An arginine projects from a helix of ribonuclease VapC, a protein from the PVC group, beside a nonpolar patch of leucine and phenylalanine side chains. This site was the target of a 63-residue minibinder with two helices, which was altered in successive mutants. Nothing was tested at the bench: all structures and changes in binding were computed.

Target sequence: MTWLLDVNALIAALVAAHEHHERVAAWLAALPASDRLATCSITELGFVRVLNQAPHLRVPVPDSVRLLSRFRSNRRRVVVQLHDDCGATDLPRWVKSAKHVTDGHLAGLAARHDARLATLDGGIPGGLVIP

Starting binder: MSEKEELERLVKHMRSTLVDLFLAQIDLQFNEDPEELRKAVEEAAREHHKAYKKVLEKLDAMN

Predicted complex (target, then binder):
């Protein structure tokens, strides 16, 4: 399986200070070695923006890029960046509210690449809530 | 040098150390083997972040 991490799951995976780090790290450690991890432009740019803007982090943009680069050089499993050519007209039909637009987009993008969205939030059709 | 300027310098150094700890944690999590060493680095990063957050709050209160 290929797992697209949403922004919050990606931050939780890479940042030990995140409140859900242990939860996501344990899930990643339990994945079959053949499973792949994924990012996309939206999740990588979201990661950089959130780490810079979070009042308790304020990580400079170049440093956040270094964290992502180190993650993508992963020696234990394949990490891929999913190509995203989807727009608003490709949003899944279940997306009805503004708060679900990004999650719905990411779930649809993952499905188009034979991947699945991994998230910390419930209520996303096709997504796995990381236990 | 004012107290605010001293805190700003401290924030810069602590932030740089925090990033180095996150890089080491990512290496241990995805590129190294011993789980005990990984957990020790994760705990160190978490404790450093708590101290950094307190210094940032003190600095913000000076504005």
């Amino acid at each position: 399986m290929t797992w697209l991490l949403d922004v919050n799951a990606l931050i939780a995976a890479l940042v030990a200070a995140h409140e859900h780090h242990e939860r996501v790290a344990a899930w990643l450690a339990a994945l079959p070695a053949s499973d792949r991890l994924a990012t996309c432009s939206i999740t990588e740019l979201g990661f950089v923006r959130v780490l810079n803007q979070a009042p308790h982090l304020r990580v400079p943009v170049p440093d956040s890029v270094r964290l992502l680069s180190r993650f993508r050089s992963n020696r234990r499993r394949v990490v891929v960046q999913l190509h995203d050519d989807c727009g608003a007209t490709d949003l899944p039909r279940w997306v009805k509210s503004a708060k679900h637009v990004t999650d719905g987009h990411l779930a649809g993008l993952a499905a188009r690449h034979d991947a699945r969205l991994a998230t910390l939030d419930g209520g996303i059709p096709g997504g796995l809530v990381i236990p | 040098m004012s107290e605010k300027e001293e805190l700003e310098r401290l924030v810069k150094h602590m932030r740089s150390t925090l990033v180095d700890l996150f890089l080491a944690q990512i290496d241990l999590q995805f590129n190294e083997d011993p789980e005990e060493l990984r957990k020790a680095v994760e705990e160190a990063a978490r404790e450093h972040h708590k101290a950094y957050k307190k210094v940032l709050e003190k600095l913000d209160a000076m504005n």

The binder's first helix lay across that arginine, target Arg70, and the neighbouring Leu14, Leu67 and Phe71. Its second helix reached the target loop containing His56, Leu57 and Arg58. All substitutions were in the binder, and each mutant was compared with the parent, the best design up to that point.

Gln25 to Ala with Met62 to Ala was predicted to strengthen binding. Gln25 had hydrogen-bonded to the backbone of target Leu14 and Ala16, whereas alanine only grazed Ala16, and position 62 made no lasting contact in either form. Binder Gln29 moved its hydrogen bond from the backbone of target Ala13 to that of target Ala25. These contacts did not readily explain the gain. The mutant became the parent.

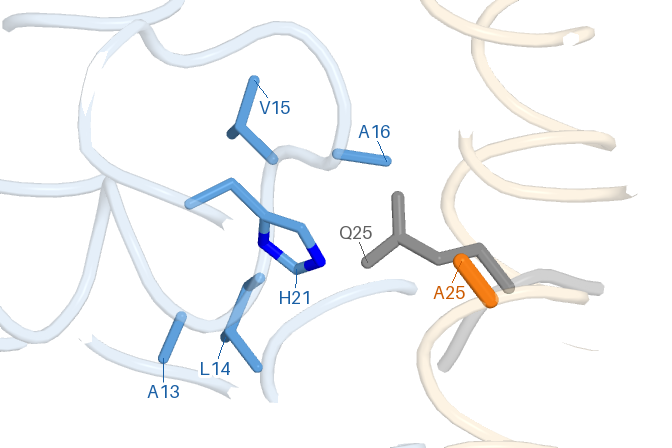
Gln25 to Ala near target Leu14 and Ala16, with the old side chain gray, the new one orange and target residues blue. Each close-up shows one of several predicted models, with close polar atoms joined by dashes; the text goes by what most predictions agree on, which may be fewer bonds.

Phe22 to Leu with Ile26 to Tyr sharply lowered computed binding. Leucine kept target Val15 and Leu67 and met Ala16, but lost Ala17 and Leu57. Tyrosine gave up target Leu67 while reaching Phe71 and hydrogen-bonding to Asn74. The new bond apparently did not compensate for altered nonpolar packing.

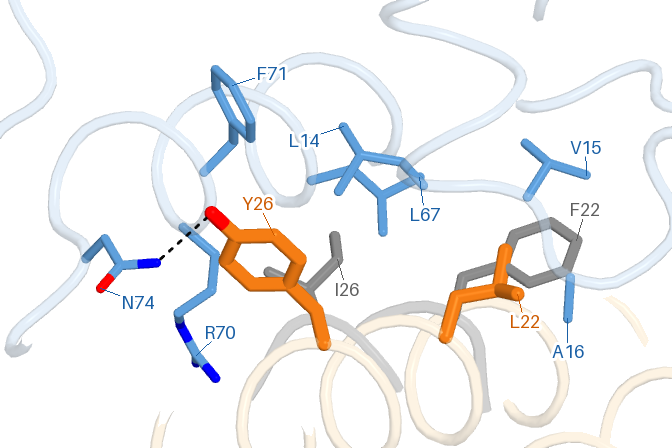
Phe22 to Leu and Ile26 to Tyr among target Val15, Leu67, Phe71 and Asn74.

With Glu32 to Lys and Arg46 to Gln, computed binding went down. Position 32 gained a backbone hydrogen bond to target Arg76, but the salt bridge from Arg46 to target Glu22 disappeared. Placing a positive charge near an arginine may also have been unfavourable.

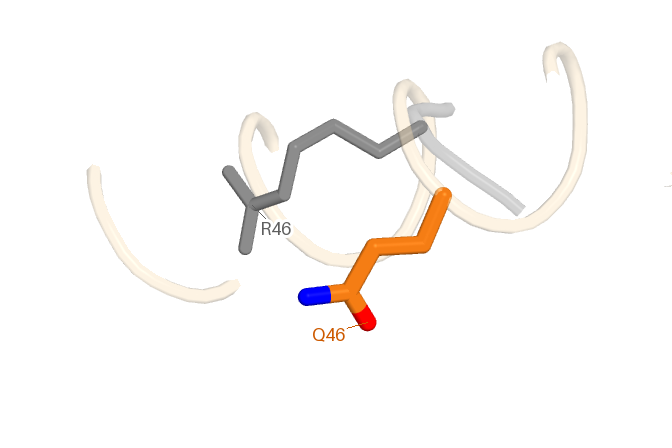
Arg46 to Gln, with the old binder laid onto the new pose and no target residue close enough to draw.

Gln29 to Leu, Asn31 to Asp and Leu37 to Ala were together predicted to strengthen binding greatly. Leucine traded the glutamine's backbone hydrogen bond for packing against target Ala13, Ala25 and Leu28, a nonpolar surface suited to a hydrocarbon side chain. Neither Asp31 nor Ala37 held a persistent contact, making Leu29 the likeliest contributor, although it was not tested alone. All three were carried forward.

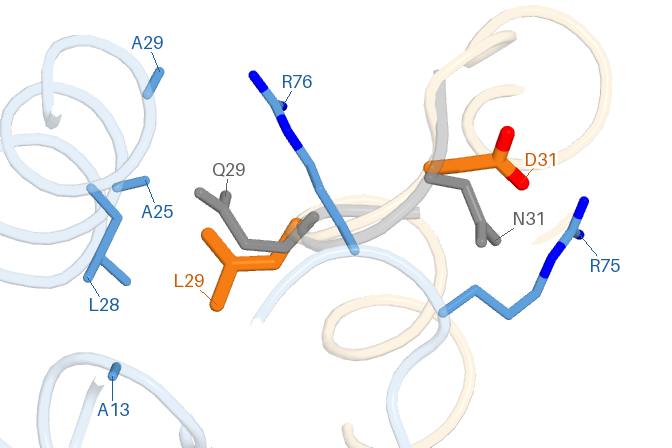
Gln29 to Leu and Asn31 to Asp near target Ala13, Ala25, Leu28 and Arg76.

Leu18 to Asp with Ile26 to Tyr weakened predicted binding severely, and the complex could not be modelled reliably. In the parent, Leu18 had brushed target Leu57, and Ile26 had rested on Leu14, Leu67 and Arg70. A charge beside a leucine or a bulky ring in the isoleucine's place could each have been disruptive.

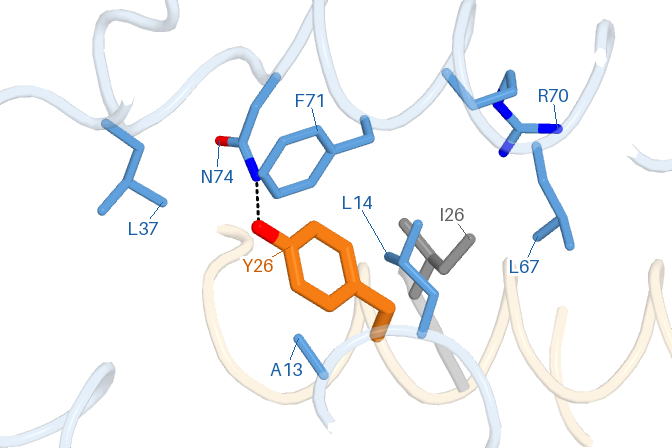
Ile26 to Tyr amid target Leu14, Leu67, Arg70 and Phe71.

Combining Phe22 to Asn, Ala25 to Arg and Phe30 to Tyr caused a steep fall in computed binding and left the binder's placement uncertain. Phe22 had covered target Val15, Leu57 and Leu67, while Phe30 had lain against target Leu37, Phe71, Asn74 and Arg77. Both sites received more polar groups, and a long, charged residue replaced the alanine beside target Ala16. Any of these may have contributed.

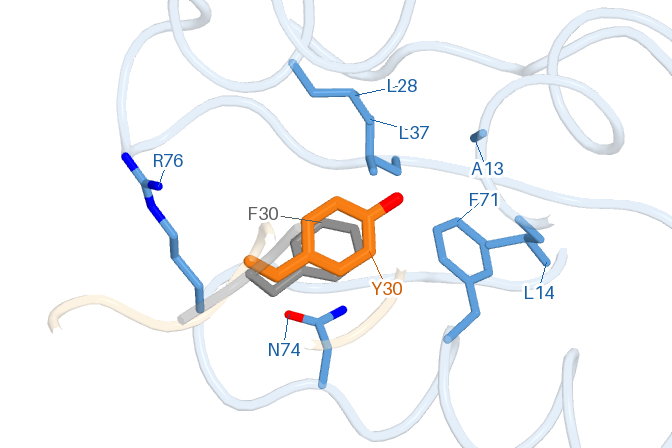
Phe30 to Tyr near target Leu37, Phe71 and Asn74, with the mutant laid onto the earlier design's pose.

The mutant bearing Arg15 to Gln, Ile26 to Tyr and Asp27 to Asn was predicted to bind far more weakly, with no dependable pose. Removing Arg15 should have relieved repulsion from target Arg58, but neutralising Asp27 removed the charge paired with target Arg70. Tyr26 had now accompanied a large loss in three different combinations, suggesting that it fitted poorly.

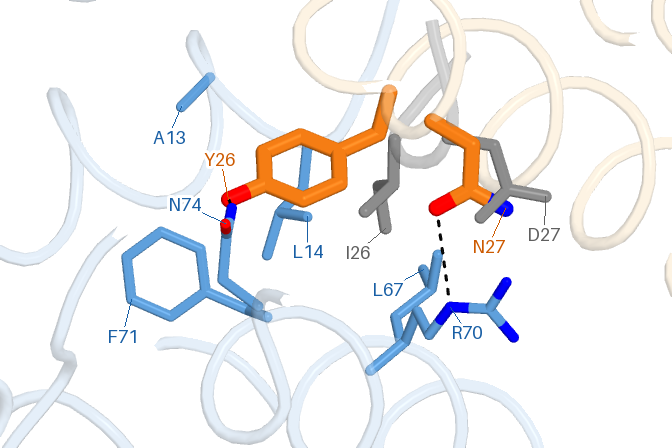
Ile26 to Tyr and Asp27 to Asn beside target Leu67, Arg70 and Phe71.

Ala25 to Gln with Leu29 to Met reduced computed binding. The restored glutamine packed against target Ala16 without recovering its original hydrogen bonds. Methionine only skimmed target Ala13, His21 and Leu28, where leucine had sat more firmly, and binder Phe30 lost target Leu37.

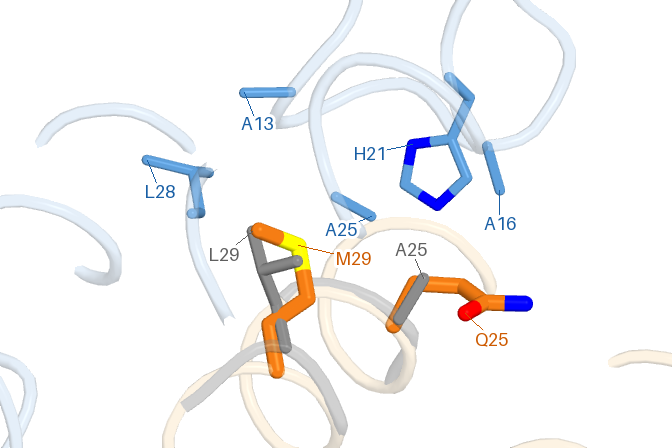
Leu29 to Met and Ala25 to Gln near target Ala13, Ala16 and Leu28.

For Ala24 to Lys with His49 to Phe, computed binding went up. His49 no longer had a stable contact in the parent, whereas phenylalanine settled against target Ala17, His56 and Leu57. Position 24 stayed clear of the target, so the added nonpolar packing probably accounted for the improvement. This mutant became the parent.

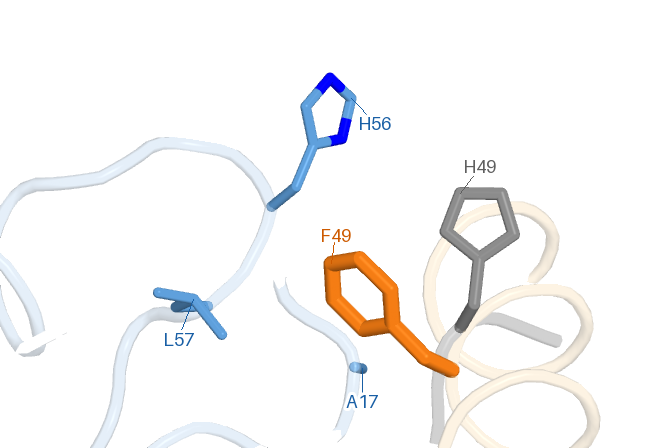
His49 to Phe against target Ala17, His56 and Leu57, with the old binder laid onto the new pose.

Asp27 to Glu with Phe49 to Arg was predicted to weaken binding. Glutamate preserved the salt bridge to target Arg70, though not the packing against it. Arginine kept none of the phenylalanine's contacts, consistent with that surface preferring a nonpolar ring.

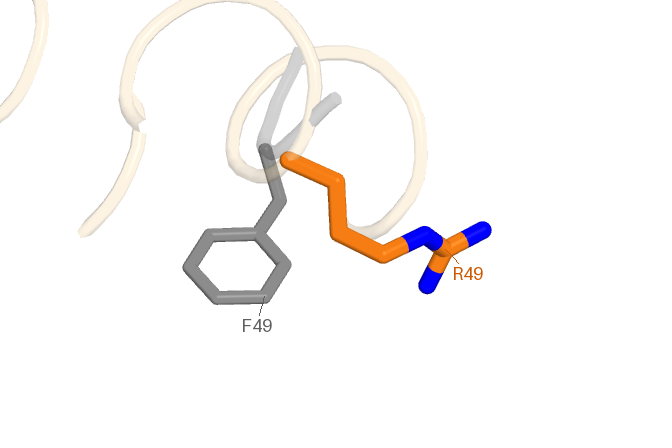
Phe49 to Arg, with the old binder laid onto the new pose and no target residue within drawing range.

Leu23 to Glu with Leu29 to Met left computed binding essentially unchanged, and the parent was retained. Glutamate lost target Leu67 but formed salt bridges with Arg66 and Arg70. Methionine kept target Ala25 and lost Leu28. The new charge pairs may have offset the reduced packing.

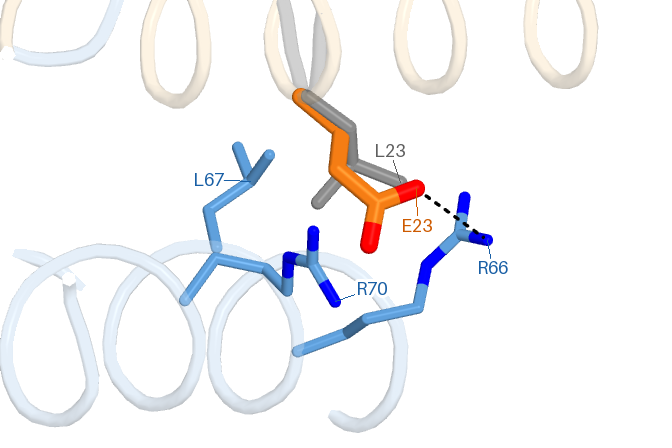
Leu23 to Glu beside target Arg66, Leu67 and Arg70.

Predicted binding declined with Phe22 to Met and Asp60 to Glu. Glu60 maintained the salt bridge to target Arg58, while methionine held Val15 and Leu67 but lost Ala16 and Ala17. The flexible chain seemed to cover this broad patch less well than the ring.

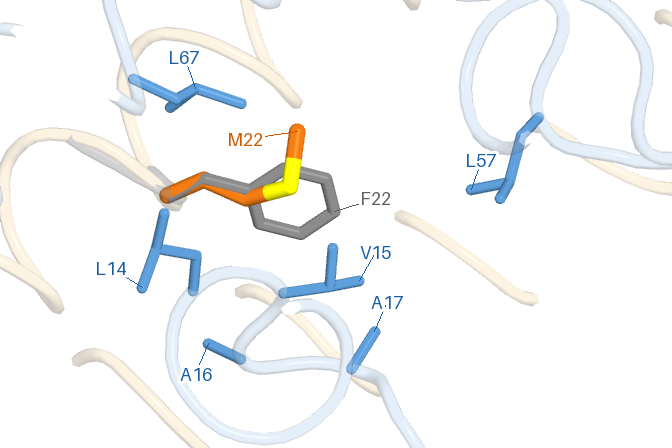
Phe22 to Met among target Val15, Ala16, Ala17 and Leu67.

Asp27 to Gln with Asp60 to Gln was predicted to weaken binding drastically, and no trustworthy arrangement emerged. The aspartates had paired with target Arg70 and Arg58, respectively. Glutamine can hydrogen-bond but lacks charge, suggesting that at least one of these salt bridges was important.

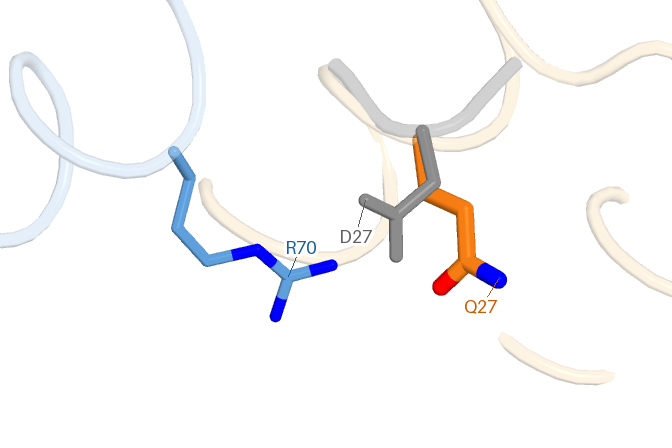
Asp27 to Gln next to target Arg70.

Phe30 to Met, Phe49 to Leu and Tyr52 to His brought computed binding far down. Met30 retained target Phe71 and Asn74 but lost Leu37, Arg76 and Arg77. Leu49 and His52 both disengaged, which cost the packing at position 49 and the tyrosine's contact and backbone hydrogen bond with target Leu57. The smaller replacements apparently lacked the reach of the original rings.

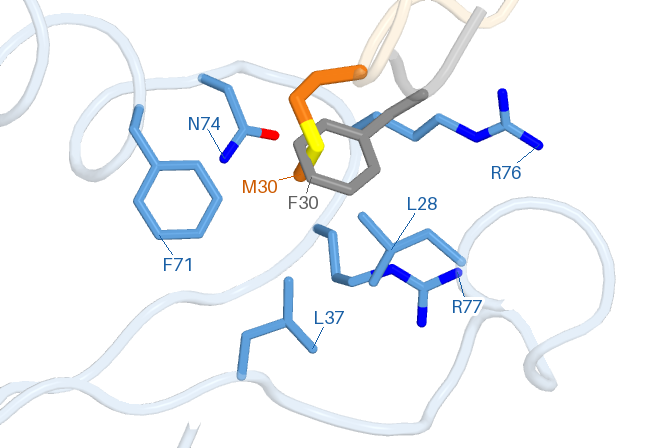
Phe30 to Met near target Leu37, Phe71, Asn74, Arg76 and Arg77.

Asp27 to Ser with Phe30 to Trp produced a large drop in predicted binding and an unresolved binding mode. Serine could not sustain the salt bridge to target Arg70, and tryptophan may have been too large for the space beside target Phe71. The two effects could not be separated.

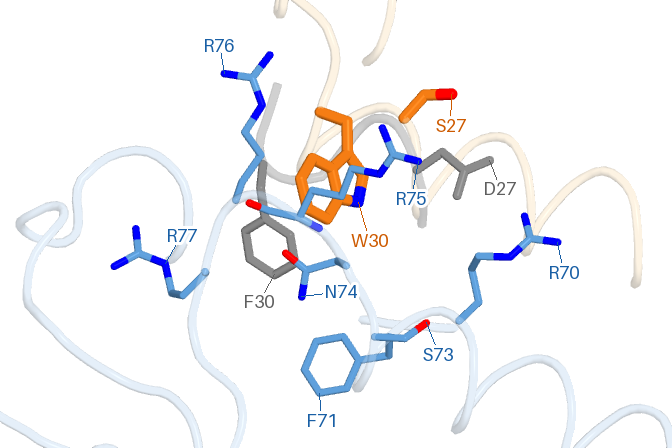
Phe30 to Trp and Asp27 to Ser near target Arg70, Phe71 and Asn74, with the mutant laid onto the earlier design's pose.

After Arg15 to Ala, Leu29 to Val and Arg38 to Glu, computed binding was much lower. Position 15 lost target Pro60, and position 38 lost a glancing contact with target Ala25. Valine, shorter than leucine and less suited to a helix, only brushed target Ala25, Leu28 and their neighbours. Binder Phe22, Ile26 and Phe30 also shed contacts, suggesting a looser fit overall.

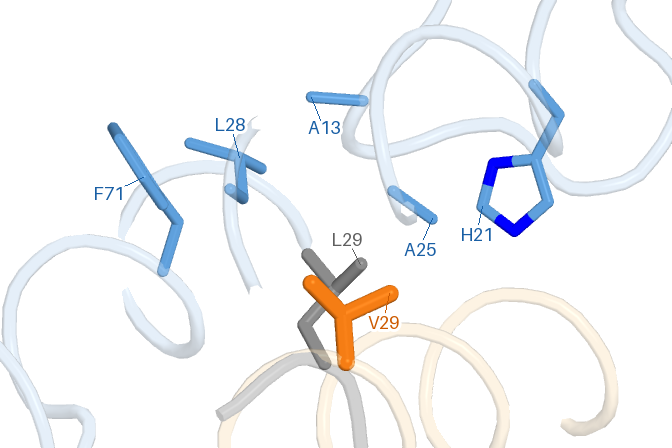
Leu29 to Val near target Ala13, Ala25 and Leu28.

Arg46 to Ile with Glu57 to Asp made little difference to predicted binding and was not kept. Isoleucine exchanged the salt bridge to target Glu22 for packing on Ala17, while binder Arg38 took over the pairing with Glu22. That compensation, not seen with Gln46, may explain the tolerance. Position 57 remained in marginal contact with target His56.

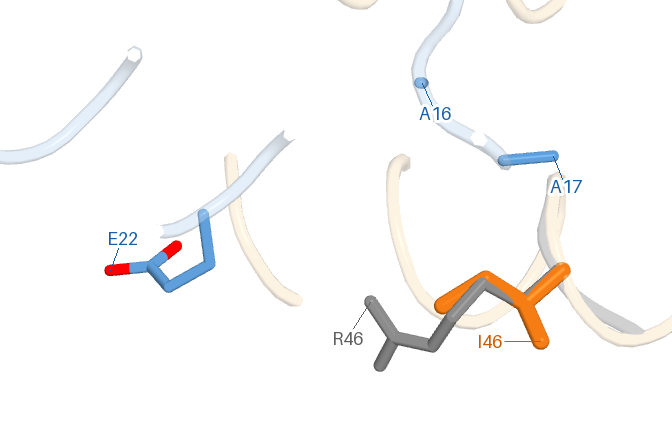
Arg46 to Ile near target Ala16, Ala17 and Glu22.

Leu23 to Lys, Leu29 to Met and Glu32 to Pro were predicted to weaken binding. Lysine lost target Arg66 and Leu67 and set a positive charge against Arg70, which probably suited the site less than glutamate had. Methionine shifted from target Ala25 and Leu28 to Phe71, and proline removed the salt bridge to target Arg76.

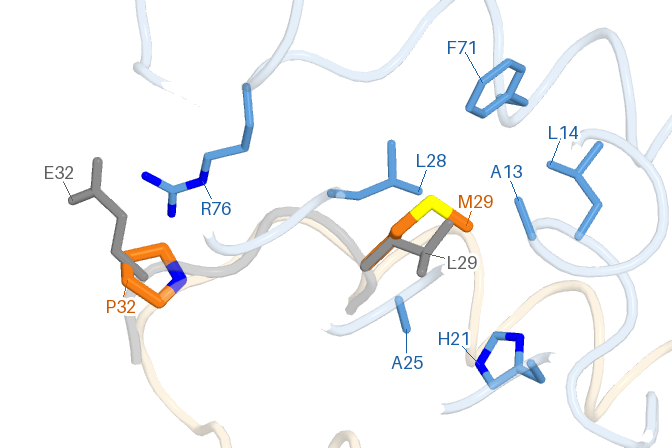
Leu29 to Met and Glu32 to Pro near target Leu28, Phe71 and Arg76.

The best design carried Ala24 to Lys, Gln25 to Ala, Gln29 to Leu, Asn31 to Asp, Leu37 to Ala, His49 to Phe and Met62 to Ala. It was predicted to bind far more strongly than the starting design, through a confidently modelled interface in which Asp31 had joined Glu32 in pairing with target Arg76.

Final binder: MSEKEELERLVKHMRSTLVDLFLKAIDLLFDEDPEEARKAVEEAAREHFKAYKKVLEKLDAAN

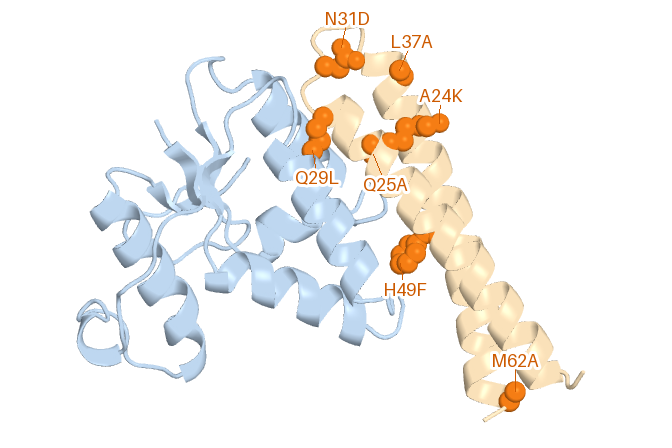
The final complex, with the target pale blue, the binder pale orange and side chains that differ from the start as orange spheres.

Although no substitution was tested alone, the predictions favoured a nonpolar core on the binder: Phe22 over target Val15 to Ala17, Ile26 against Leu14 and Leu67, Leu29 on Ala25 and Leu28, and Phe30 beside Phe71. Phe49 and Tyr52 extended this packing to target Leu57, and a small residue was favoured at binder position 25. Around the core, the target's arginines were best met by acids, with binder Asp27 at Arg70, Asp60 at Arg58, and Asp31 and Glu32 at Arg76. Positions 23 and 46 appeared more adaptable when new contacts compensated. The predictions argued against tyrosine at 26, replacing the aromatic rings, shortening Leu29, neutralising Asp27 and Asp60, or directing lysine at the target's arginines.